Scientist: What surface does this nanobody cover on its target, a DUF2624 domain-containing protein from Bacillales?

Target: MNPFVQQFINQKLKTITVDELLKHAKNYNINLSQAEAAKIITILKAEKNISIDNDEQHRNIIKKIGKEVNVNLAKKANELLRQFKK

Starting binder: DVQLVESGGGLVQPGGSLRLSCAASGFIFRTYKLGWFRQAPGKEREFIGAIFPIGNSTYYEVSEKGRFTISRDNSKNTLYLQMNSLRPEDTAVYYCAATDRFFNLKSYDYWGQGTLVTVSS

In silico complex, binder last:
Amino acid sequence: MNPFVQQFINQKLKTITVDELLKHAKNYNINLSQAEAAKIITILKAEKNISIDNDEQHRNIIKKIGKEVNVNLAKKANELLRQFKK
Amino acid sequence: DVQLVESGGGLVQPGGSLRLSCAASGFIFRTYKLGWFRQAPGKEREFIGAIFPIGNSTYYEVSEKGRFTISRDNSKNTLYLQMNSLRPEDTAVYYCAATDRFFNLKSYDYWGQGTLVTVSS
Repeated sequence: MNPFVQQFINQKLKTITVDELLKHAKNYNINLSQAEAAKIITILKAEKNISIDNDEQHRNIIKKIGKEVNVNLAKKANELLRQFKK
Repeated sequence: DVQLVESGGGLVQPGGSLRLSCAASGFIFRTYKLGWFRQAPGKEREFIGAIFPIGNSTYYEVSEKGRFTISRDNSKNTLYLQMNSLRPEDTAVYYCAATDRFFNLKSYDYWGQGTLVTVSS
């Protein structure tokens, strides 16, 4: 685990806005509505701390996106996460 | 095919400044983490720092903090290293690198061929 990457991710998640998430999603060719972005942010902020090494936590977040937002976004989020973790 | 090409190296006097460029192609530049490394003669390759695609946040090794600045221009697919207050110890081949593996700070998949910087009177 890299402590800088860990702190960086959590600091960004604490401050991320709907507009920022929409901009980043567009960079990955992911169409995301304002309502969908707000739901994703709520799911992410419900985690007190996200550990970059906790695969179970990551799977649970992806499941919540699939249930509470939509399955296609959950699939795309999982694909990005897998690439980031390589 | 992925390509990274460094430029801007050369001879510079101690105390001088130099700006290195790294032109990138073959991947979606704005979504990649980019880094600068250097290798002095007879030494191991040394990590200088990285710039992340989210918010253009930068990380620098402690030894390089304050003299070197990493930046990127996504419209030109170009990474930069601004080096100020150069010293003879900064003489090295400088490499740029790119990856979308964000969770490992120092691991990179793609590398340039390097550009030589010589700091000497």

Colleague: A mostly helical one, including target Phe4, Phe8, Tyr28 and Phe84. Numbering runs sequentially along each chain. All structures and binding outcomes here are computed, not measured. Each variant is built on the best design so far, the parent, and only an improvement replaces it.

Scientist: Binder Phe52 in CDR2 touches target Phe4 and Phe8, and Leu105 in CDR3 touches target Asn2. Is F52N+L105S a stronger binder than the parent?

Colleague: No, it is predicted to be far weaker, with no reliable pose. Both polar replacements probably sacrifice nonpolar packing.

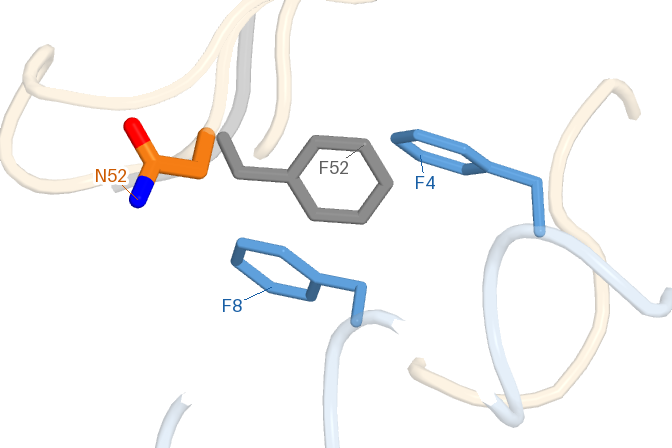
F52N overlaid on the parent's pose, with the old side chain gray, the new one orange, and target Phe4 and Phe8 blue. Here and below, any dashes link polar atoms that lie close in one sampled model; only those that persist from model to model count as bonds in the text.

Scientist: In CDR2, Ile54 rests on target His24, and Thr58 grazes target Phe4. What does I54S+T58L do to binding?

Colleague: It greatly impairs predicted binding. No dependable pose emerges, but serine may be too small to cover the histidine.

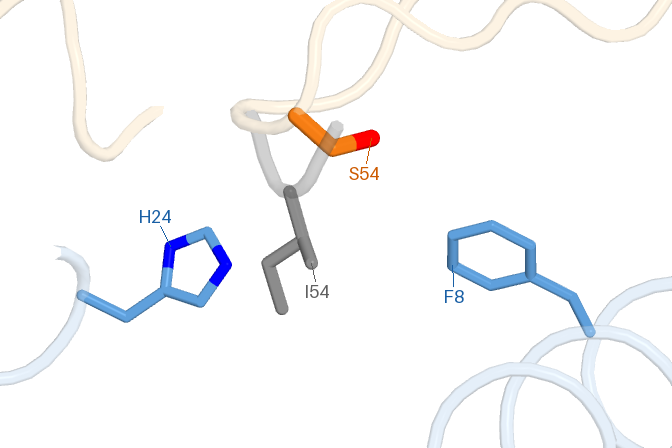
I54S overlaid on the parent's pose, with target Phe8 and His24.

Scientist: Binder Ser57 and Tyr59 meet target Phe8 and Phe4, respectively. Your verdict on S57Q+Y59L: tighter, looser or the same?

Colleague: Much looser, as modelled, with placement uncertain. Losing a ring contact or crowding in glutamine could be responsible.

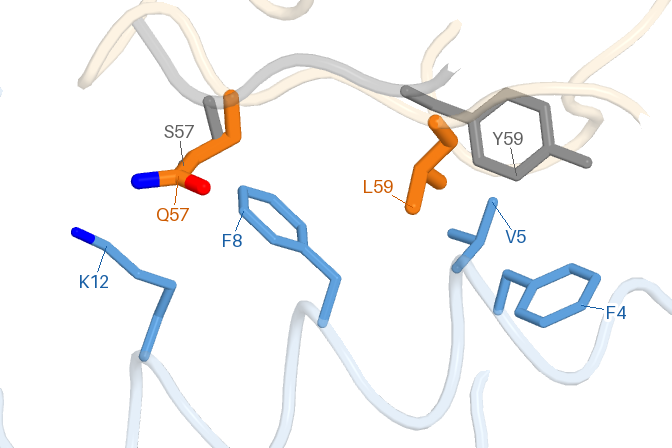
S57Q+Y59L with target Phe4, Val5, Phe8 and Lys12.

Scientist: Phe103 in CDR3 nestles among target Ile9, Ile52, Leu81, Phe84 and Lys85. Is F52L+F103Y, which also alters the contact with target Phe4 and Phe8, stronger?

Colleague: No, far weaker in the prediction, without a trustworthy pose. Tyrosine's hydroxyl may suit that largely nonpolar pocket poorly.

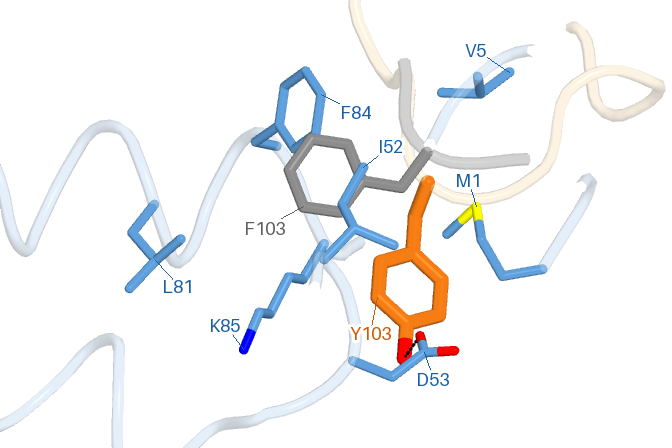
F103Y with target Val5, Ile52, Leu81, Phe84 and Lys85.

Scientist: Arg30 in CDR1 hydrogen-bonds to target Asn27, and Asp100 in CDR3 to target Gln83. What does R30S+F52W+D100G do?

Colleague: It impairs predicted binding. Both bonds disappear, and tryptophan keeps target Phe8 but trades Phe4 for Val5. Any of these could contribute.

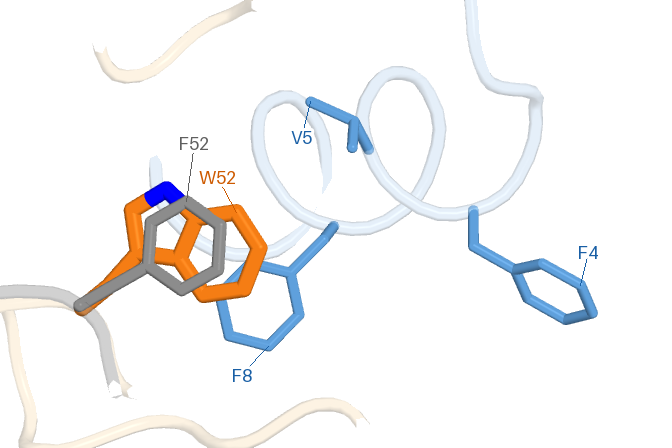
F52W with target Phe4, Val5 and Phe8.

Scientist: Binder Ile28 has no lasting contact, while Phe102 lies against target Phe84, their backbones hydrogen-bonded. Your verdict on I28T+F102L?

Colleague: Tighter, by prediction, so this becomes the parent. Binder Thr28 brushes target Asn27, and Leu102 keeps both interactions. Leucine may fit more comfortably, but the contacts don't explain the gain.

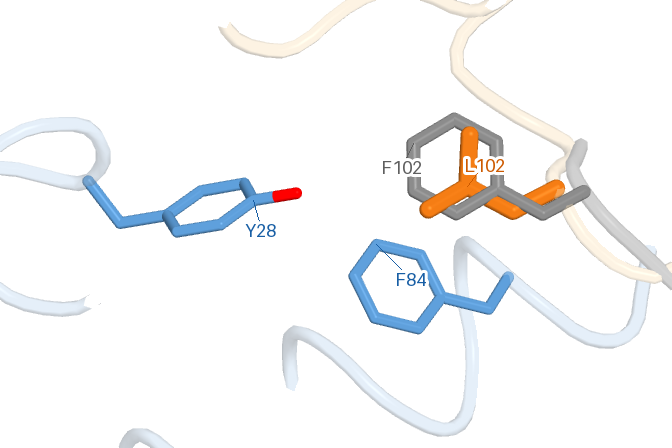
F102L with target Tyr28 and Phe84.

Scientist: Binder Phe52 still meets target Phe4 and Phe8, and the pocket around binder Phe103 now includes target Val5. Is F52W+F103S stronger?

Colleague: No, computed binding is far weaker, and the pose unresolved. Serine would probably leave the pocket mostly empty.

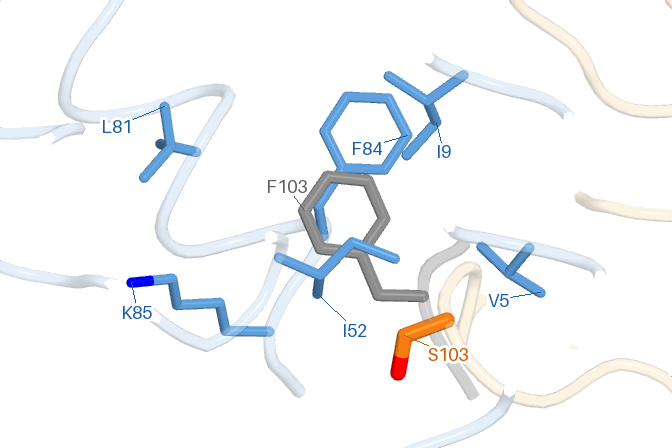
F103S with target Val5, Ile9, Ile52, Leu81, Phe84 and Lys85.

Scientist: F52I+L102V+F103W changes those same positions, plus the leucine on target Phe84. What does it do?

Colleague: It severely impairs predicted binding, leaving no credible pose. Tryptophan may overfill the pocket, though its effect isn't isolated.

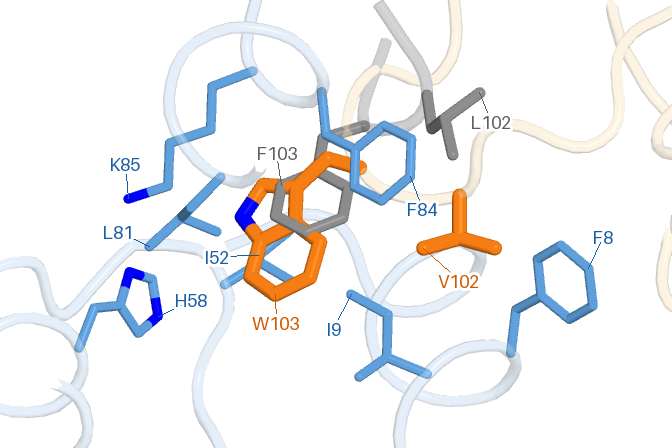
L102V+F103W with target Ile9, Ile52, Leu81 and Phe84.

Scientist: Binder Arg30 now simply leans on target Asn27, while Phe52 covers the target's Phe4 and Phe8 pair. Your verdict on R30H+F52Y?

Colleague: Much looser in the model, with no settled pose. Histidine's shorter reach or a hydroxyl against those rings might be costly.

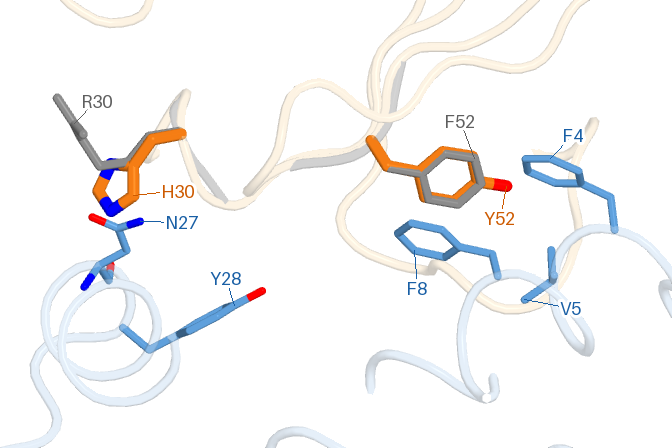
R30H+F52Y overlaid on the parent's pose, with target Phe4, Phe8, Asn27 and Tyr28.

Scientist: Binder Pro53 makes no consistent contact, and Thr58 only skims target Phe4. Is P53I+T58V stronger?

Colleague: No, it is predicted to be far weaker and cannot be placed reliably. Direct contacts don't explain that; these residues may support CDR2's shape.

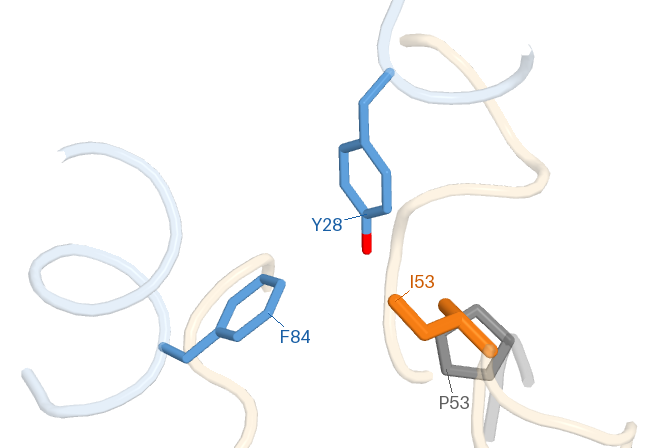
P53I overlaid on the parent's pose, with target Tyr28 and Phe84.

Scientist: Binder Gly55 grazes target His24, Ser57 touches target Phe8, and Asp100 hydrogen-bonds to target Gln83. What does G55D+S57P+D100L do?

Colleague: It enhances predicted binding, and all three mutations carry forward. Asp55 forms a salt bridge with target Lys12, Pro57 stays on target Phe8, and Leu100 keeps only glancing contacts. Binder Thr31 gains a backbone hydrogen bond to target Tyr28, while Arg101 loses its bond to target Lys86. Proline may stiffen CDR2, but no single mutation can take credit.

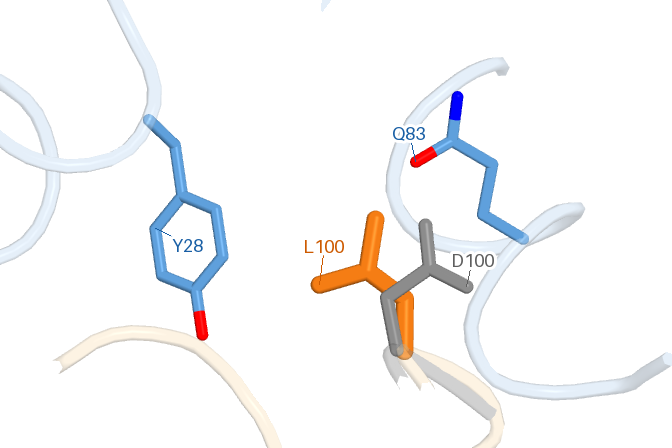
D100L with target Tyr28 and Gln83.

Scientist: Binder Thr31 sits against target Asn27 and Tyr28, and Pro57 against target Phe8. Your verdict on T31L+P57A?

Colleague: Looser, as computed. Both replacements keep those neighbors, but the backbone bond to Tyr28 goes. That loss, or a more flexible CDR2, may explain it.

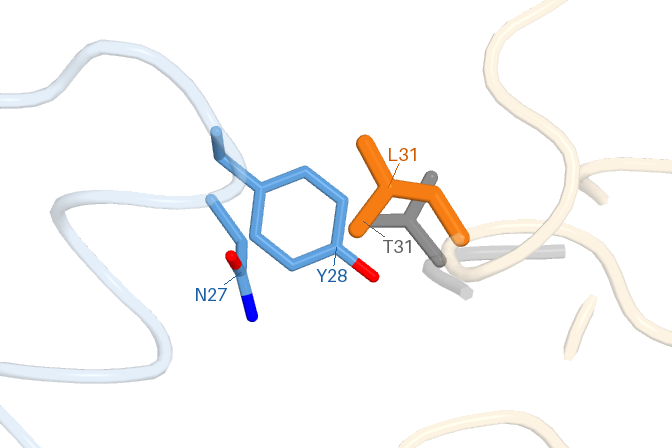
T31L with target Asn27 and Tyr28.

Scientist: Binder Phe52 now touches target Phe4, Val5 and Phe8, and Asp55 pairs with target Lys12. Is F52L+D55G stronger?

Colleague: Yes, it is predicted to be stronger and becomes the parent. Leu52 retains target Phe4 and Phe8. The salt bridge goes, but binder Pro57 reaches target Phe4, and Arg101 regains its bond to the target's Lys86 backbone. The loops may settle better. This also casts suspicion on tyrosine in F52L+F103Y, although that parent differs.

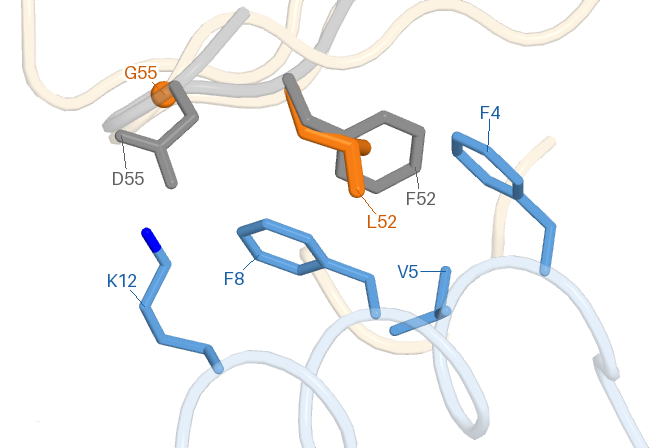
F52L+D55G with target Phe4, Val5, Phe8 and Lys12.

Scientist: Binder Thr31 still bonds to target Tyr28, and Leu105 touches target Asn2 and Val5. What does T31H+L105T do?

Colleague: It sharply impairs modelled binding, and the pose is uncertain. Histidine may crowd CDR1, while threonine offers less nonpolar surface than leucine.

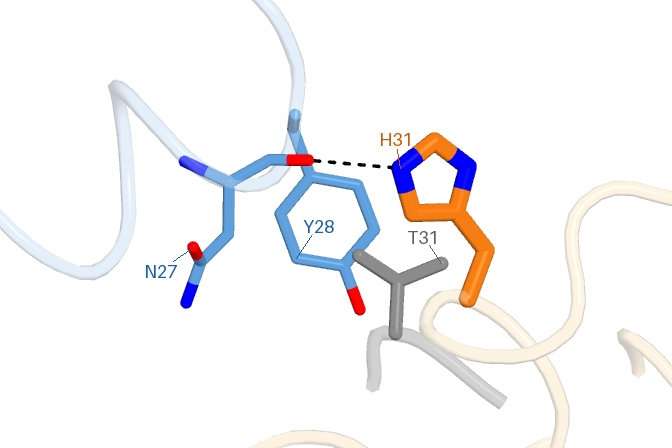
T31H with target Asn27 and Tyr28.

Scientist: Binder Thr31 and Leu102 make backbone hydrogen bonds with target Tyr28 and Phe84, respectively. Your verdict on T31W+L102W?

Colleague: Far looser, by prediction. The tryptophans touch the same residues, but both bonds vanish, suggesting that bulk displaces the backbones.

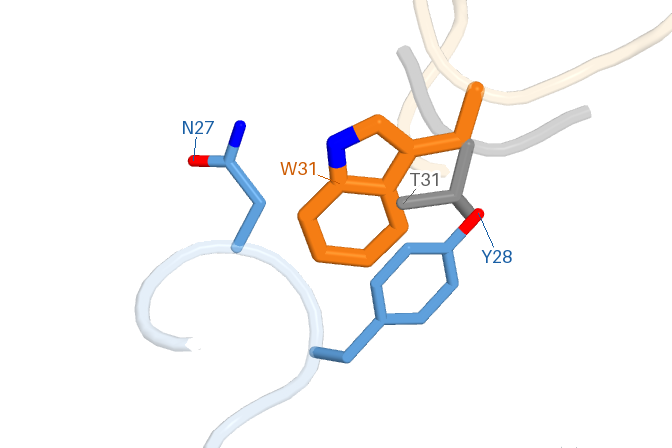
T31W with target Asn27 and Tyr28.

Scientist: Unlike Thr31 beside target Asn27 and Tyr28, binder Leu34 and Asn104 lack steady contacts. Is T31L+L34M+N104S stronger?

Colleague: No, predicted binding is weaker. Binder Ser104 gains a backbone hydrogen bond to target Asn2, and Met34 makes no lasting contact. Leu31 again loses the bond to target Tyr28, a plausible cause.

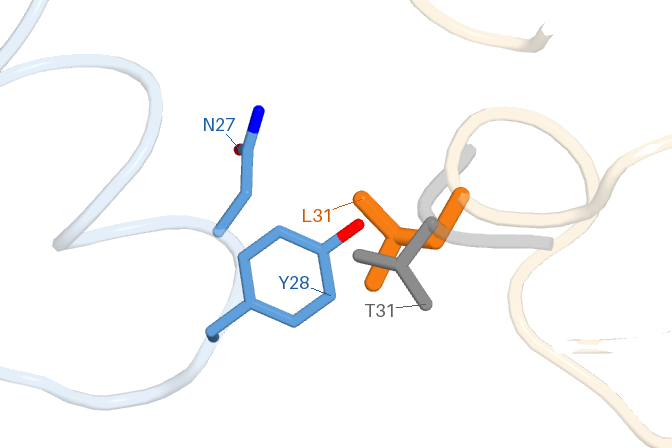
T31L with target Asn27 and Tyr28.

Scientist: Which design is best overall?

Colleague: The one carrying I28T+F52L+S57P+D100L+F102L, with a confidently modelled interface and far better predicted binding than the start.

Its sequence: DVQLVESGGGLVQPGGSLRLSCAASGFTFRTYKLGWFRQAPGKEREFIGAILPIGNPTYYEVSEKGRFTISRDNSKNTLYLQMNSLRPEDTAVYYCAATLRLFNLKSYDYWGQGTLVTVSS

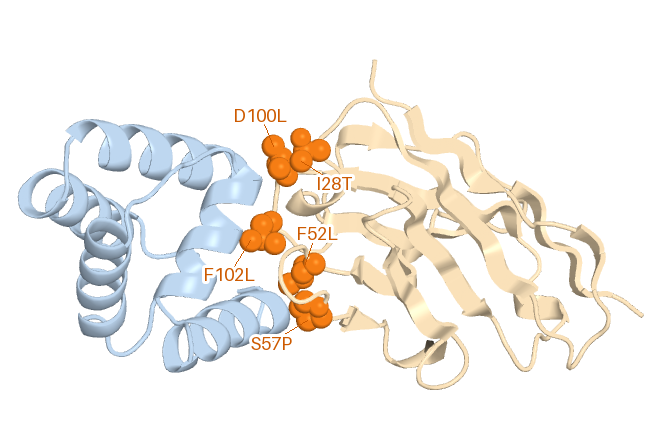
The whole final complex, with the target pale blue, the binder pale orange, and side chains that differ from the start as orange spheres.

Scientist: What does this target want from a binder?

Colleague: The predictions favor well-fitted nonpolar side chains supported by backbone hydrogen bonds, though grouped mutations make each preference an inference. In CDR3, Phe103 fills the hydrophobic pocket and, with Leu102, bonds to the backbone of target Phe84. Binder Arg101 holds target Lys86, and Leu105 covers target Asn2 and Val5. In CDR2, Leu52, Pro57 and Tyr59 cover the target's Phe4 and Phe8 patch, while Ile54 meets target His24. In CDR1, Arg30 and compact Thr31 suit the surface at target Asn27 and Tyr28.

The salt bridge appears dispensable. In the binder, the predictions argue against bulk at position 31, polar groups or larger rings at 52, replacing Phe103, and disturbing Pro53 and Thr58 together.